Mutating a minibinder against lamprey serum albumin SDS-1

The target was an albumin domain of serum albumin SDS-1 from Petromyzon marinus.

Target sequence: HKLTEASHKSQNLCKALKSLGKEKFEDRIIVRFTQRAPQAPFELIQKLAHRFEVLAEKCCELGHSDRCLVEERYTVDDELCLEQSFVATCPRLSSCCSLSGSSRAQCLETVPVLETSDKASPATPTLPISEQCTLWAGKPVEFHKRVVWQISHRYPTTGVAQVEALAHHYLEHLTICCASEDKDTCIATEVAEFKS

Starting binder sequence: SARSPADRRVMARLRRLAAAREARFLNALRRSTSPSEIPRIRREFRRVLREYRQIERKGRATADPELRREIERHFAGARAFAELKFNQWLRRQ

Structure prediction before any mutation:
Amino acid sequence: HKLTEASHKSQNLCKALKSLGKEKFEDRIIVRFTQRAPQAPFELIQKLAHRFEVLAEKCCELGHSDRCLVEERYTVDDELCLEQSFVATCPRLSSCCSLSGSSRAQCLETVPVLETSDKASPATPTLPISEQCTLWAGKPVEFHKRVVWQISHRYPTTGVAQVEALAHHYLEHLTICCASEDKDTCIATEVAEFKS
Amino acid sequence: SARSPADRRVMARLRRLAAAREARFLNALRRSTSPSEIPRIRREFRRVLREYRQIERKGRATADPELRREIERHFAGARAFAELKFNQWLRRQ
């Protein structure tokens, strides 16, 4: 049972990485953690998502990926439980830190989505349009992840595929507006609906 | 990224057509504040999805594989947004 369960989990993780690619794999982690820990800062969530992607990439290339994933997961969980920002901002998840090994990993995986209404979520990105345009042009991968994070925060019950589609929709409108002569008017017209 | 001027024109046209349908649907939601409107708003939701499908099909018909993927991503986003707004409106009733 334990070997079969670990093998199925590692096969599922590696299949997800292969089918999604690195960036969408990280996005999936961002969505999942944000919806379980809505007060976590973006920087913590992004760091964690990247850490797990690197771990998965390393382990899924090995001939013993299930053993690698188990051993490396405990190391990552240990490191996470020492992060001051995680302990401070994610009490529902960090309560799992009193456990260790497989018990901690299972605890972390079973924390439910925090079911707040869409009315409890803060507004979409608060950055001025000119700053969003600068980040989107200069750091597109990072900015895309910030949009994914904000949508996940705003819509805590929306699934990963839908969050990705919504992020693409927002970024299409932003791209149009960043090329516009009057960005503020364009944003008020094109993206007002994401605010409500 | 290095998309031809013709492809950019196709995408711009498809986006405008989709945006017009989206705006009509969102206006219908904004003007409807009663549970008695639920059957009508469901019909409007089905209508905008049908129109997206029709616009997408026409755009894909003459598109190479890369442009087809971009068209598909656009309409996946448009459908996701319409569904999100319909569900939010429905919950408020």
């Amino acid at each position: 049972h334990k070997l079969t369960e670990a093998s199925h989990k590692s096969q599922n993780l590696c299949k997800a990485l292969k089918s999604l690619g690195k960036e969408k794999f990280e996005d999936r982690i961002i969505v999942r953690f944000t919806q379980r820990a809505p007060q976590a800062p973006f920087e913590l969530i992004q760091k964690l998502a990247h850490r797990f992607e690197v771990l998965a990439e390393k382990c899924c290339e090995l001939g013993h990926s299930d053993r690698c994933l188990v051993e490396e997961r405990y190391t990552v969980d240990d490191e996470l439980c020492l992060e001051q920002s995680f302990v401070a901002t994610c009490p529902r998840l960090s309560s799992c830190c009193s456990l260790s090994g497989s018990s901690r990993a299972q605890c972390l995986e079973t924390v439910p989505v925090l079911e707040t209404s869409d009315k409890a979520s803060p507004a979409t990105p608060t950055l001025p349009i000119s700053e969003q345009c600068t980040l989107w042009a200069g750091k597109p991968v990072e900015f895309h992840k910030r949009v994914v994070w904000q949508i996940s925060h705003r819509y805590p019950t929306t699934g990963v595929a839908q969050v990705e589609a919504l992020a693409h929709h927002y970024l299409e409108h932003l791209t149009i507006c960043c090329a516009s002569e009057d960005k503020d008017t364009c944003i008020a017209t094109e993206v007002a609906e994401f605010k409500s | 990224s290095a998309r031809s001027p013709a492809d950019r024109r196709v995408m711009a046209r498809l986006r405008r057509l989709a945006a017009a349908r989206e705006a009509r649907f969102l206006n219908a939601l904004r003007r409807s504040t009663s549970p008695s409107e639920i059957p009508r708003i469901r019909r409007e939701f089905r209508r905008v999805l049908r129109e997206y499908r029709q616009i997408e099909r026409k755009g894909r018909a003459t598109a190479d594989p890369e442009l087809r993927r971009e068209i598909e991503r656009h309409f996946a986003g448009a459908r996701a947004f319409a569904e999100l707004k319909f569900n939010q409106w429905l919950r408020r009733q």

Every structure and binding outcome below is a prediction, computed rather than measured experimentally.

Trial 1 changed Ala76 to Met and Ala80 to Ile, both in the binder's third helix, and was disfavored by the calculation. Ala80 had rested against target Leu166 and made a backbone hydrogen bond to target Gln162. Isoleucine touched both residues but lost that bond, while Met76 only grazed target Ala165, as the alanine had. The extra hydrophobic bulk apparently bought little, though neither mutation can be blamed separately. The starting design remained the running best.

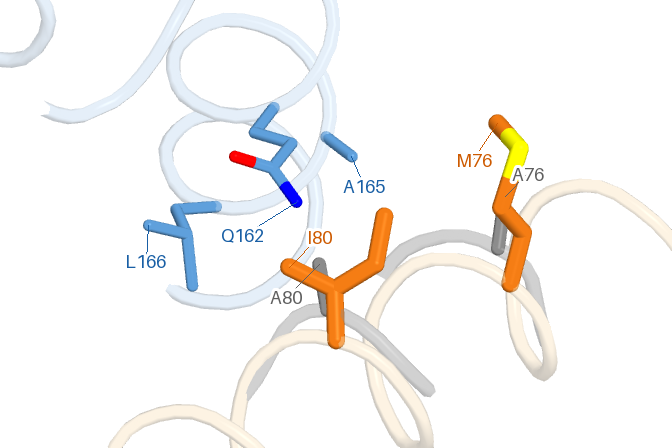
Binder Ala80 to Ile and Ala76 to Met, with old side chains in gray, new ones in orange, and target Gln162, Ala165 and Leu166 in blue. Here and below, any dashes link polar atoms that lie close in one sampled model; the text goes by what most predictions agree on, which may be fewer bonds.

Trial 2 combined Pro5 to Ala in the first helix with Glu72 to Arg in the third. The predicted effect was neutral. Neither position held a lasting contact with the target before or after, which probably explains why even a charge reversal mattered so little. The mutations were not kept.

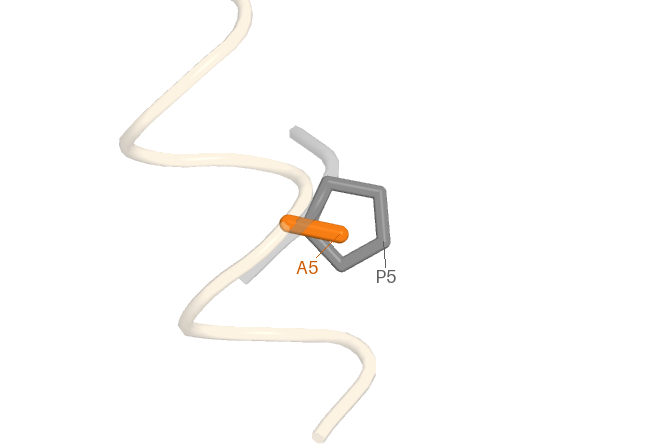
Binder Pro5 to Ala, with no target residue near enough to draw.

In trial 3, Gly77 to Thr and Phe81 to Ser, both in the third helix, were strongly disfavored. Phe81 had lain against target Leu166, His169, Glu193 and Phe194, with Gly77 just brushing target Ala165 and His169. The mutant could not be placed reliably on the target. Serine cannot fill the space of an aromatic ring, and threonine adds a branched side chain where there was none, so lost packing, crowding or both may have been responsible.

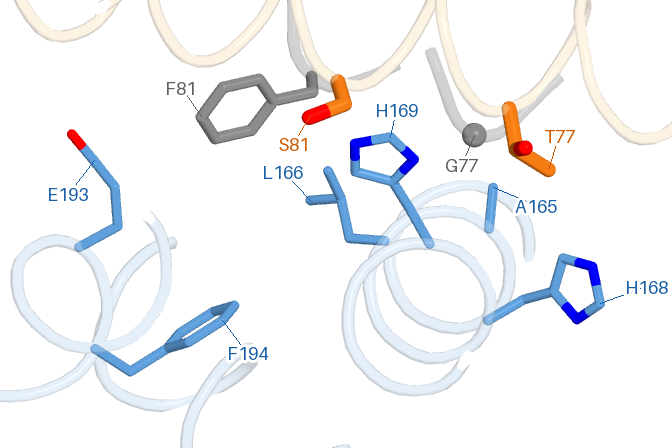
Binder Phe81 to Ser and Gly77 to Thr, with target Ala165, Leu166, His168, His169, Glu193 and Phe194.

Trial 4 paired Arg15 to Lys in the first helix with Gln88 to Asn in the third, and the predicted effect was positive. Lysine preserved the salt bridge to target Glu172. The shorter Asn88 gave up glutamine's hydrogen bond to target Asp118 and only skimmed target Tyr155, and the backbone bond between binder Ala80 and target Gln162 also disappeared. These contacts do not explain the gain. Both mutations entered the running best.

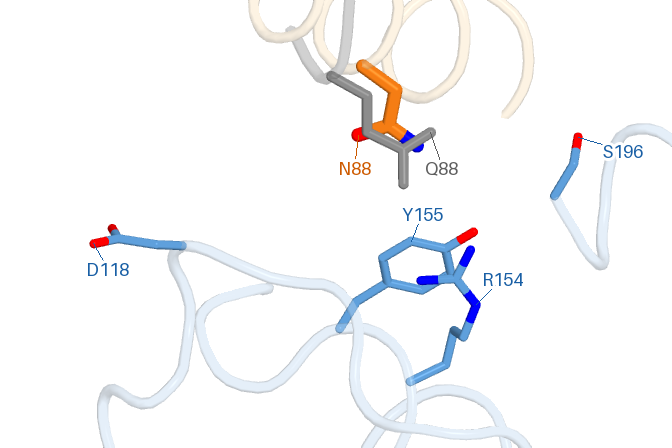
Binder Gln88 to Asn, with target Asp118, Arg154, Tyr155 and Ser196.

Trial 5 made Glu22 to Ser in the first helix and Phe81 to Pro in the third, with a large negative predicted effect. Glu22 had hydrogen bonded to target His169, which also belonged to the patch under the binder's Phe81 ring. No dependable model of the complex emerged. Proline removes that ring and tends to distort a helix, making it a plausible cause, but the loss of the glutamate may have contributed.

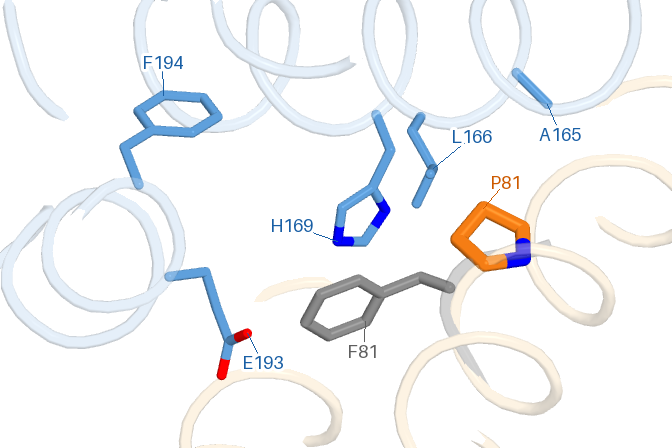
Binder Phe81 to Pro, with target Ala165, Leu166, His169, Glu193 and Phe194.

Glu22 to Asn and Arg73 to Tyr, in the first and third helices, made up trial 6, which the calculation heavily disfavored. Before the change, Glu22 bonded to target His169 and Arg73 leaned on target His168. Afterward the binder's position was too uncertain for contacts to be read. A shorter, neutral asparagine might fail to reach its partner, or a rigid tyrosine ring might fit poorly where a flexible arginine had been.

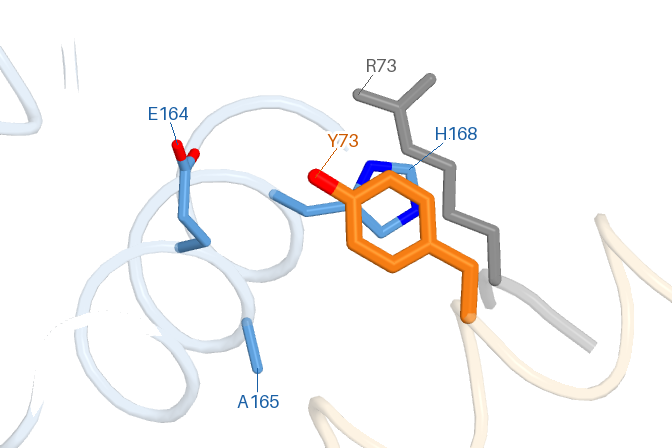
Binder Arg73 to Tyr, with target Glu164, Ala165 and His168.

Trial 7 changed Lys15 to Ser and Ala76 to Ile, and the predicted effect was negative. Serine, short and uncharged, lost the salt bridge to target Glu172. Ile76 made only glancing contact with target Ala165, like alanine and methionine before it. New contacts elsewhere, including a salt bridge from binder Arg91 to target Asp118, did not rescue the design. The lost charge pairing may have mattered, although a cost from enlarging position 76 fits too.

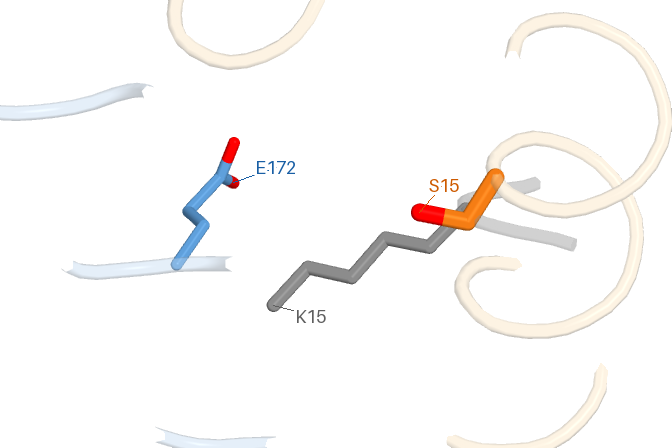
Binder Lys15 to Ser, with target Glu172.

Trial 8 tested Arg91 to Thr alone, near the end of the third helix, and the calculation was essentially indifferent. Neither side chain engaged the target consistently, suggesting that the arginine's charge contributed little in this design. The running best was still the one from trial 4.

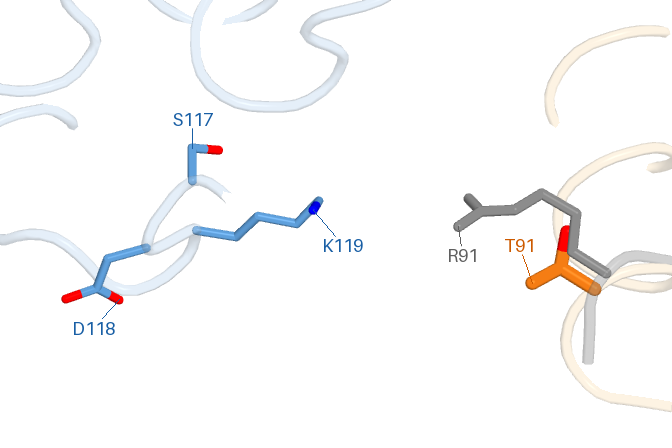
Binder Arg91 to Thr, with target Ser117, Asp118 and Lys119.

For trial 9, Lys15 to Asn came with His74 to Arg in the third helix, and the predicted effect was sharply negative. Both original residues had held target Glu172, the lysine through a salt bridge and the histidine through a hydrogen bond and close packing. The mutant had no convincing placement on the target. Arginine can pair with glutamate in principle, so a nearby positive charge was apparently not enough when both partners were replaced at once.

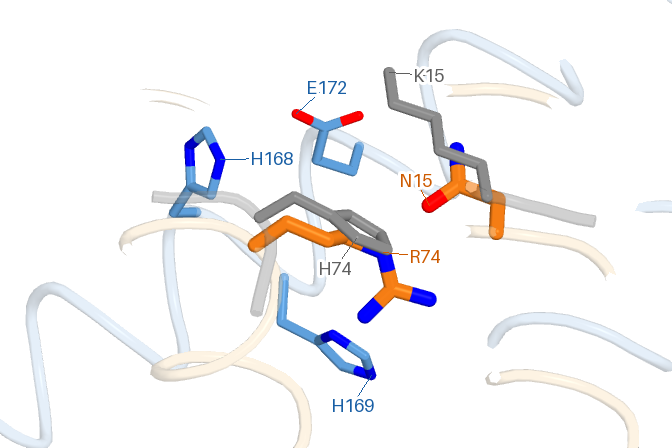
Binder His74 to Arg and Lys15 to Asn, with target His168, His169 and Glu172.

Trial 10 was the single mutation Gly77 to Tyr, which was strongly disfavored. Glycine had only lightly touched target Ala165 and His169, yet with tyrosine the complex could no longer be modelled with confidence. The likely reason is that the third helix passes too close to the target here to admit a large side chain. That would also fit the threonine in trial 3. A residue with little contact does not necessarily mark a space waiting to be filled.

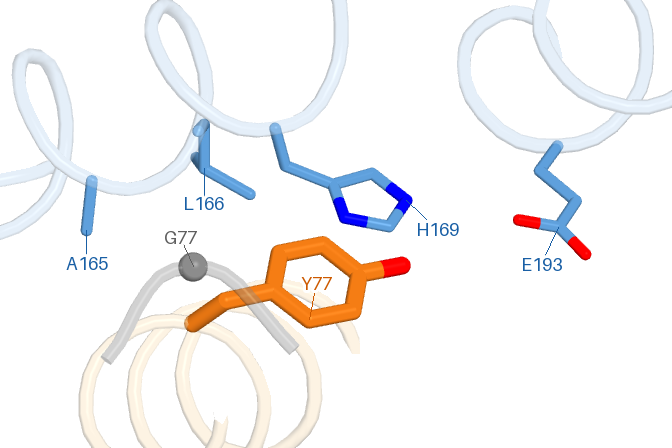
Binder Gly77 to Tyr, with target Ala165, Leu166, His169 and Glu193.

Trial 11 introduced Arg73 to Ala and His74 to Lys, and the calculation disfavored the pair. Ala73 still reached target His168. Lys74 replaced the histidine's hydrogen bond and packing with a salt bridge to target Glu172, while binder Lys15 lost its own bridge to that residue. The lysines may have competed for one carboxylate, with the ring's packing lost in the exchange, though the alanine could share the blame.

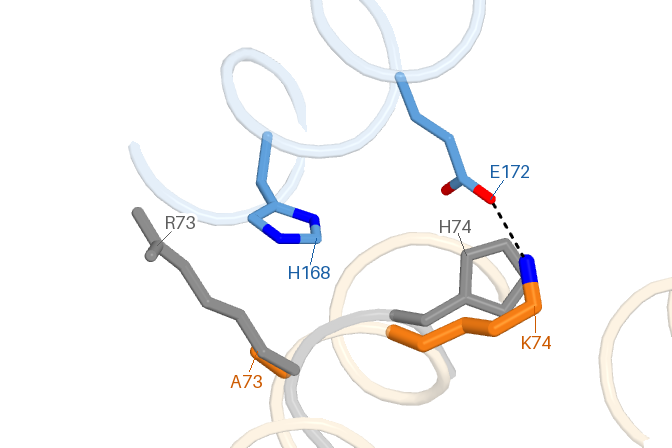
Binder His74 to Lys and Arg73 to Ala, with target His168 and Glu172.

In trial 12, Arg73 to Ser and Leu84 to Ile, both in the third helix, had a negative predicted effect. Ser73 stayed against target His168, and Ile84 retained leucine's contacts with target Tyr155 and Leu166, so the direct partners offer no explanation. Serine and isoleucine both suit helices less well than the residues they replaced. Binder Arg92 also came near target Arg154, a possible source of repulsion.

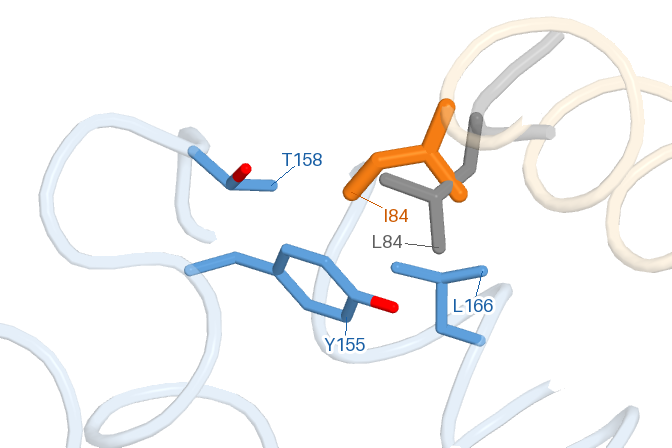
Binder Leu84 to Ile, with target Tyr155, Thr158 and Leu166.

Trial 13 changed only Arg73 to Pro and was favored by the calculation. Proline sat against target His168 just as arginine had, so no new partner accounts for the gain. Although proline is usually costly within a helix, its compact ring may have fitted the histidine well or subtly adjusted the backbone. With no accompanying mutation, the credit belongs to Pro73, which joined the running best.

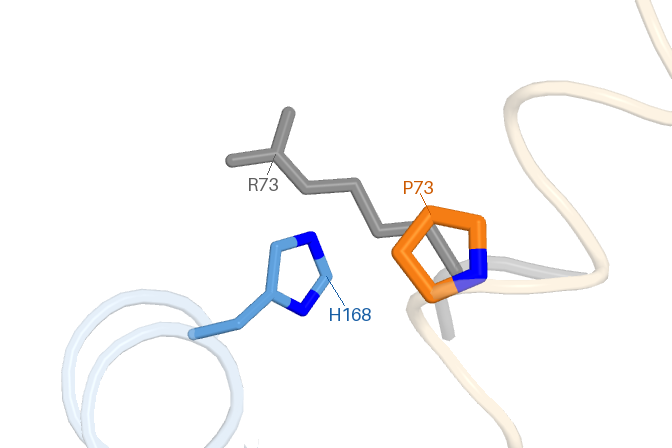
Binder Arg73 to Pro, with target His168.

Trial 14 combined Arg30 to Lys in the first helix with Asp64 to Ser in a loop. The predicted effect was positive. Arg30 had formed a salt bridge with target Glu193, which the lysine did not maintain, and position 64 had no persistent target contact in either form. The contacts leave this improvement unexplained, and the mutations were carried forward together.

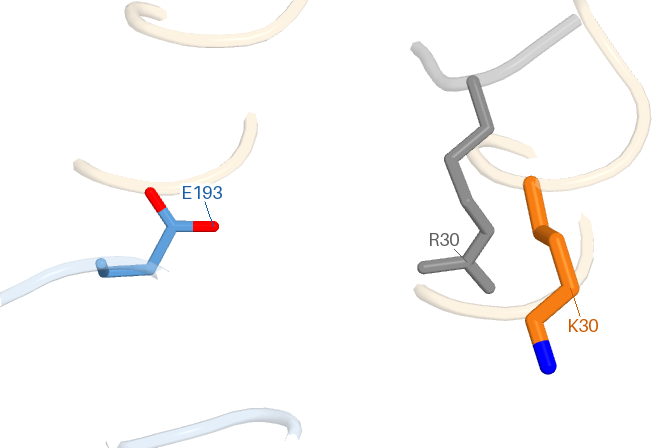
Binder Arg30 to Lys, with target Glu193.

Pro73 to Leu and Asn88 to Gln, tried together in trial 15, were disfavored. Leucine kept the contact with target His168. In the running best, Asn88 by now hydrogen bonded to target Tyr155 and Glu193, whereas the longer glutamine bonded to target Tyr155 and the backbone of target Ser196. A new salt bridge from binder Lys30 to target Glu193 did not offset the cost. The result agreed with trials 4 and 13 without showing which mutation mattered more, and neither was kept.

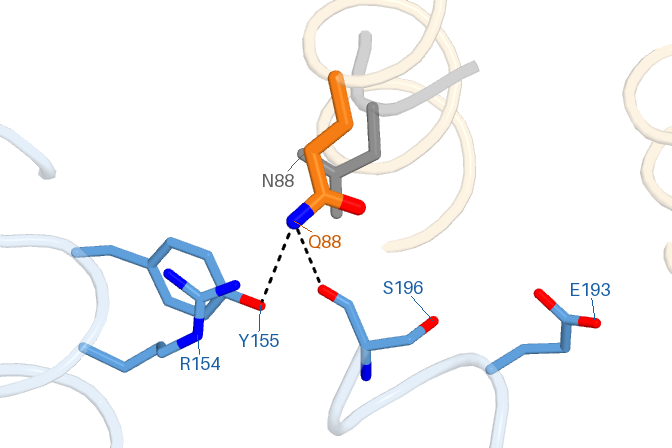
Binder Asn88 to Gln, with target Arg154, Tyr155, Glu193 and Ser196.

Trial 16 changed Ala78 to Lys in the third helix, with a slightly positive predicted effect. Alanine had scarcely reached target His169, whereas the long lysine side chain lay against it. An unfavorable approach between binder Glu22 and target Glu190 disappeared, but so did the salt bridge between binder Lys15 and target Glu172. That trade may explain why the gain was small. Lys78 was kept.

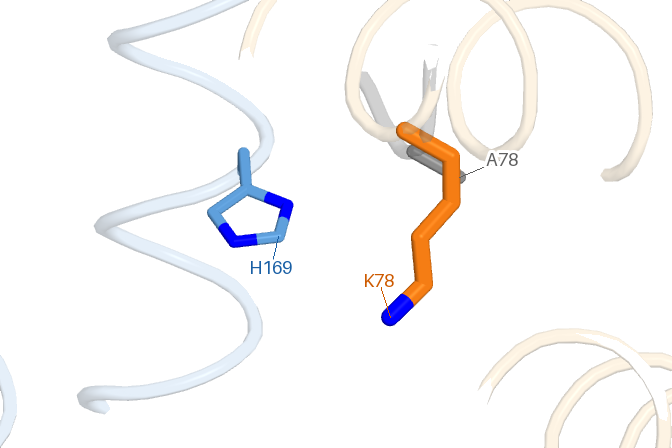
Binder Ala78 to Lys, with target His169.

The design from trial 16 was the best overall, strongly favored over the start and with a confidently predicted interface. It carried Arg15 to Lys, Arg30 to Lys, Asp64 to Ser, Arg73 to Pro, Ala78 to Lys and Gln88 to Asn.

Final binder sequence: SARSPADRRVMARLKRLAAAREARFLNALKRSTSPSEIPRIRREFRRVLREYRQIERKGRATASPELRREIEPHFAGKRAFAELKFNNWLRRQ

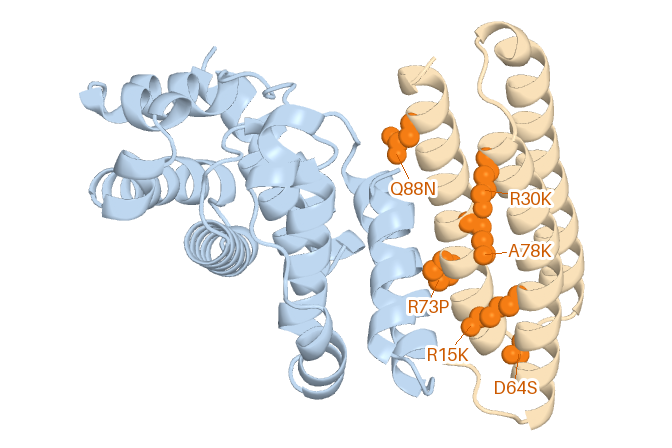
The final complex, with the target in pale blue, the binder in pale orange and side chains that differ from the start as orange spheres.

Against this target, the predictions favored a binder whose third helix carried the interface. At its center were hydrophobic side chains gathered around target Leu166: a small Ala80, an aromatic Phe81 that also reached target His169, Glu193 and Phe194, and Leu84 against target Tyr155 and Phe194. Beside them, the favored design had glycine at 77, proline at 73 against target His168, histidine at 74 bonded to target Glu172 and, as a slight benefit, lysine at 78 along target His169. Polar residues completed the modelled interface, with binder Glu83 bonding to target Gln162, Lys85 to target Glu193 and Ser196, Asn88 to target Tyr155, and Arg92 to the backbone of target Ser196. Positions 83, 85 and 92 were never varied, so their preferences remained untested.

The clearest thing to avoid, according to the predictions, was a bulky residue at binder position 77. Replacing binder Phe81, His74 or Glu22, enlarging Ala76 or Ala80, swapping Leu84 for isoleucine and removing the positive charge at 15 were also disfavored, though always in paired mutations. The calculation did not reliably reward extra salt bridges, and it appeared to favor a close fit along the third helix over added bulk or charge.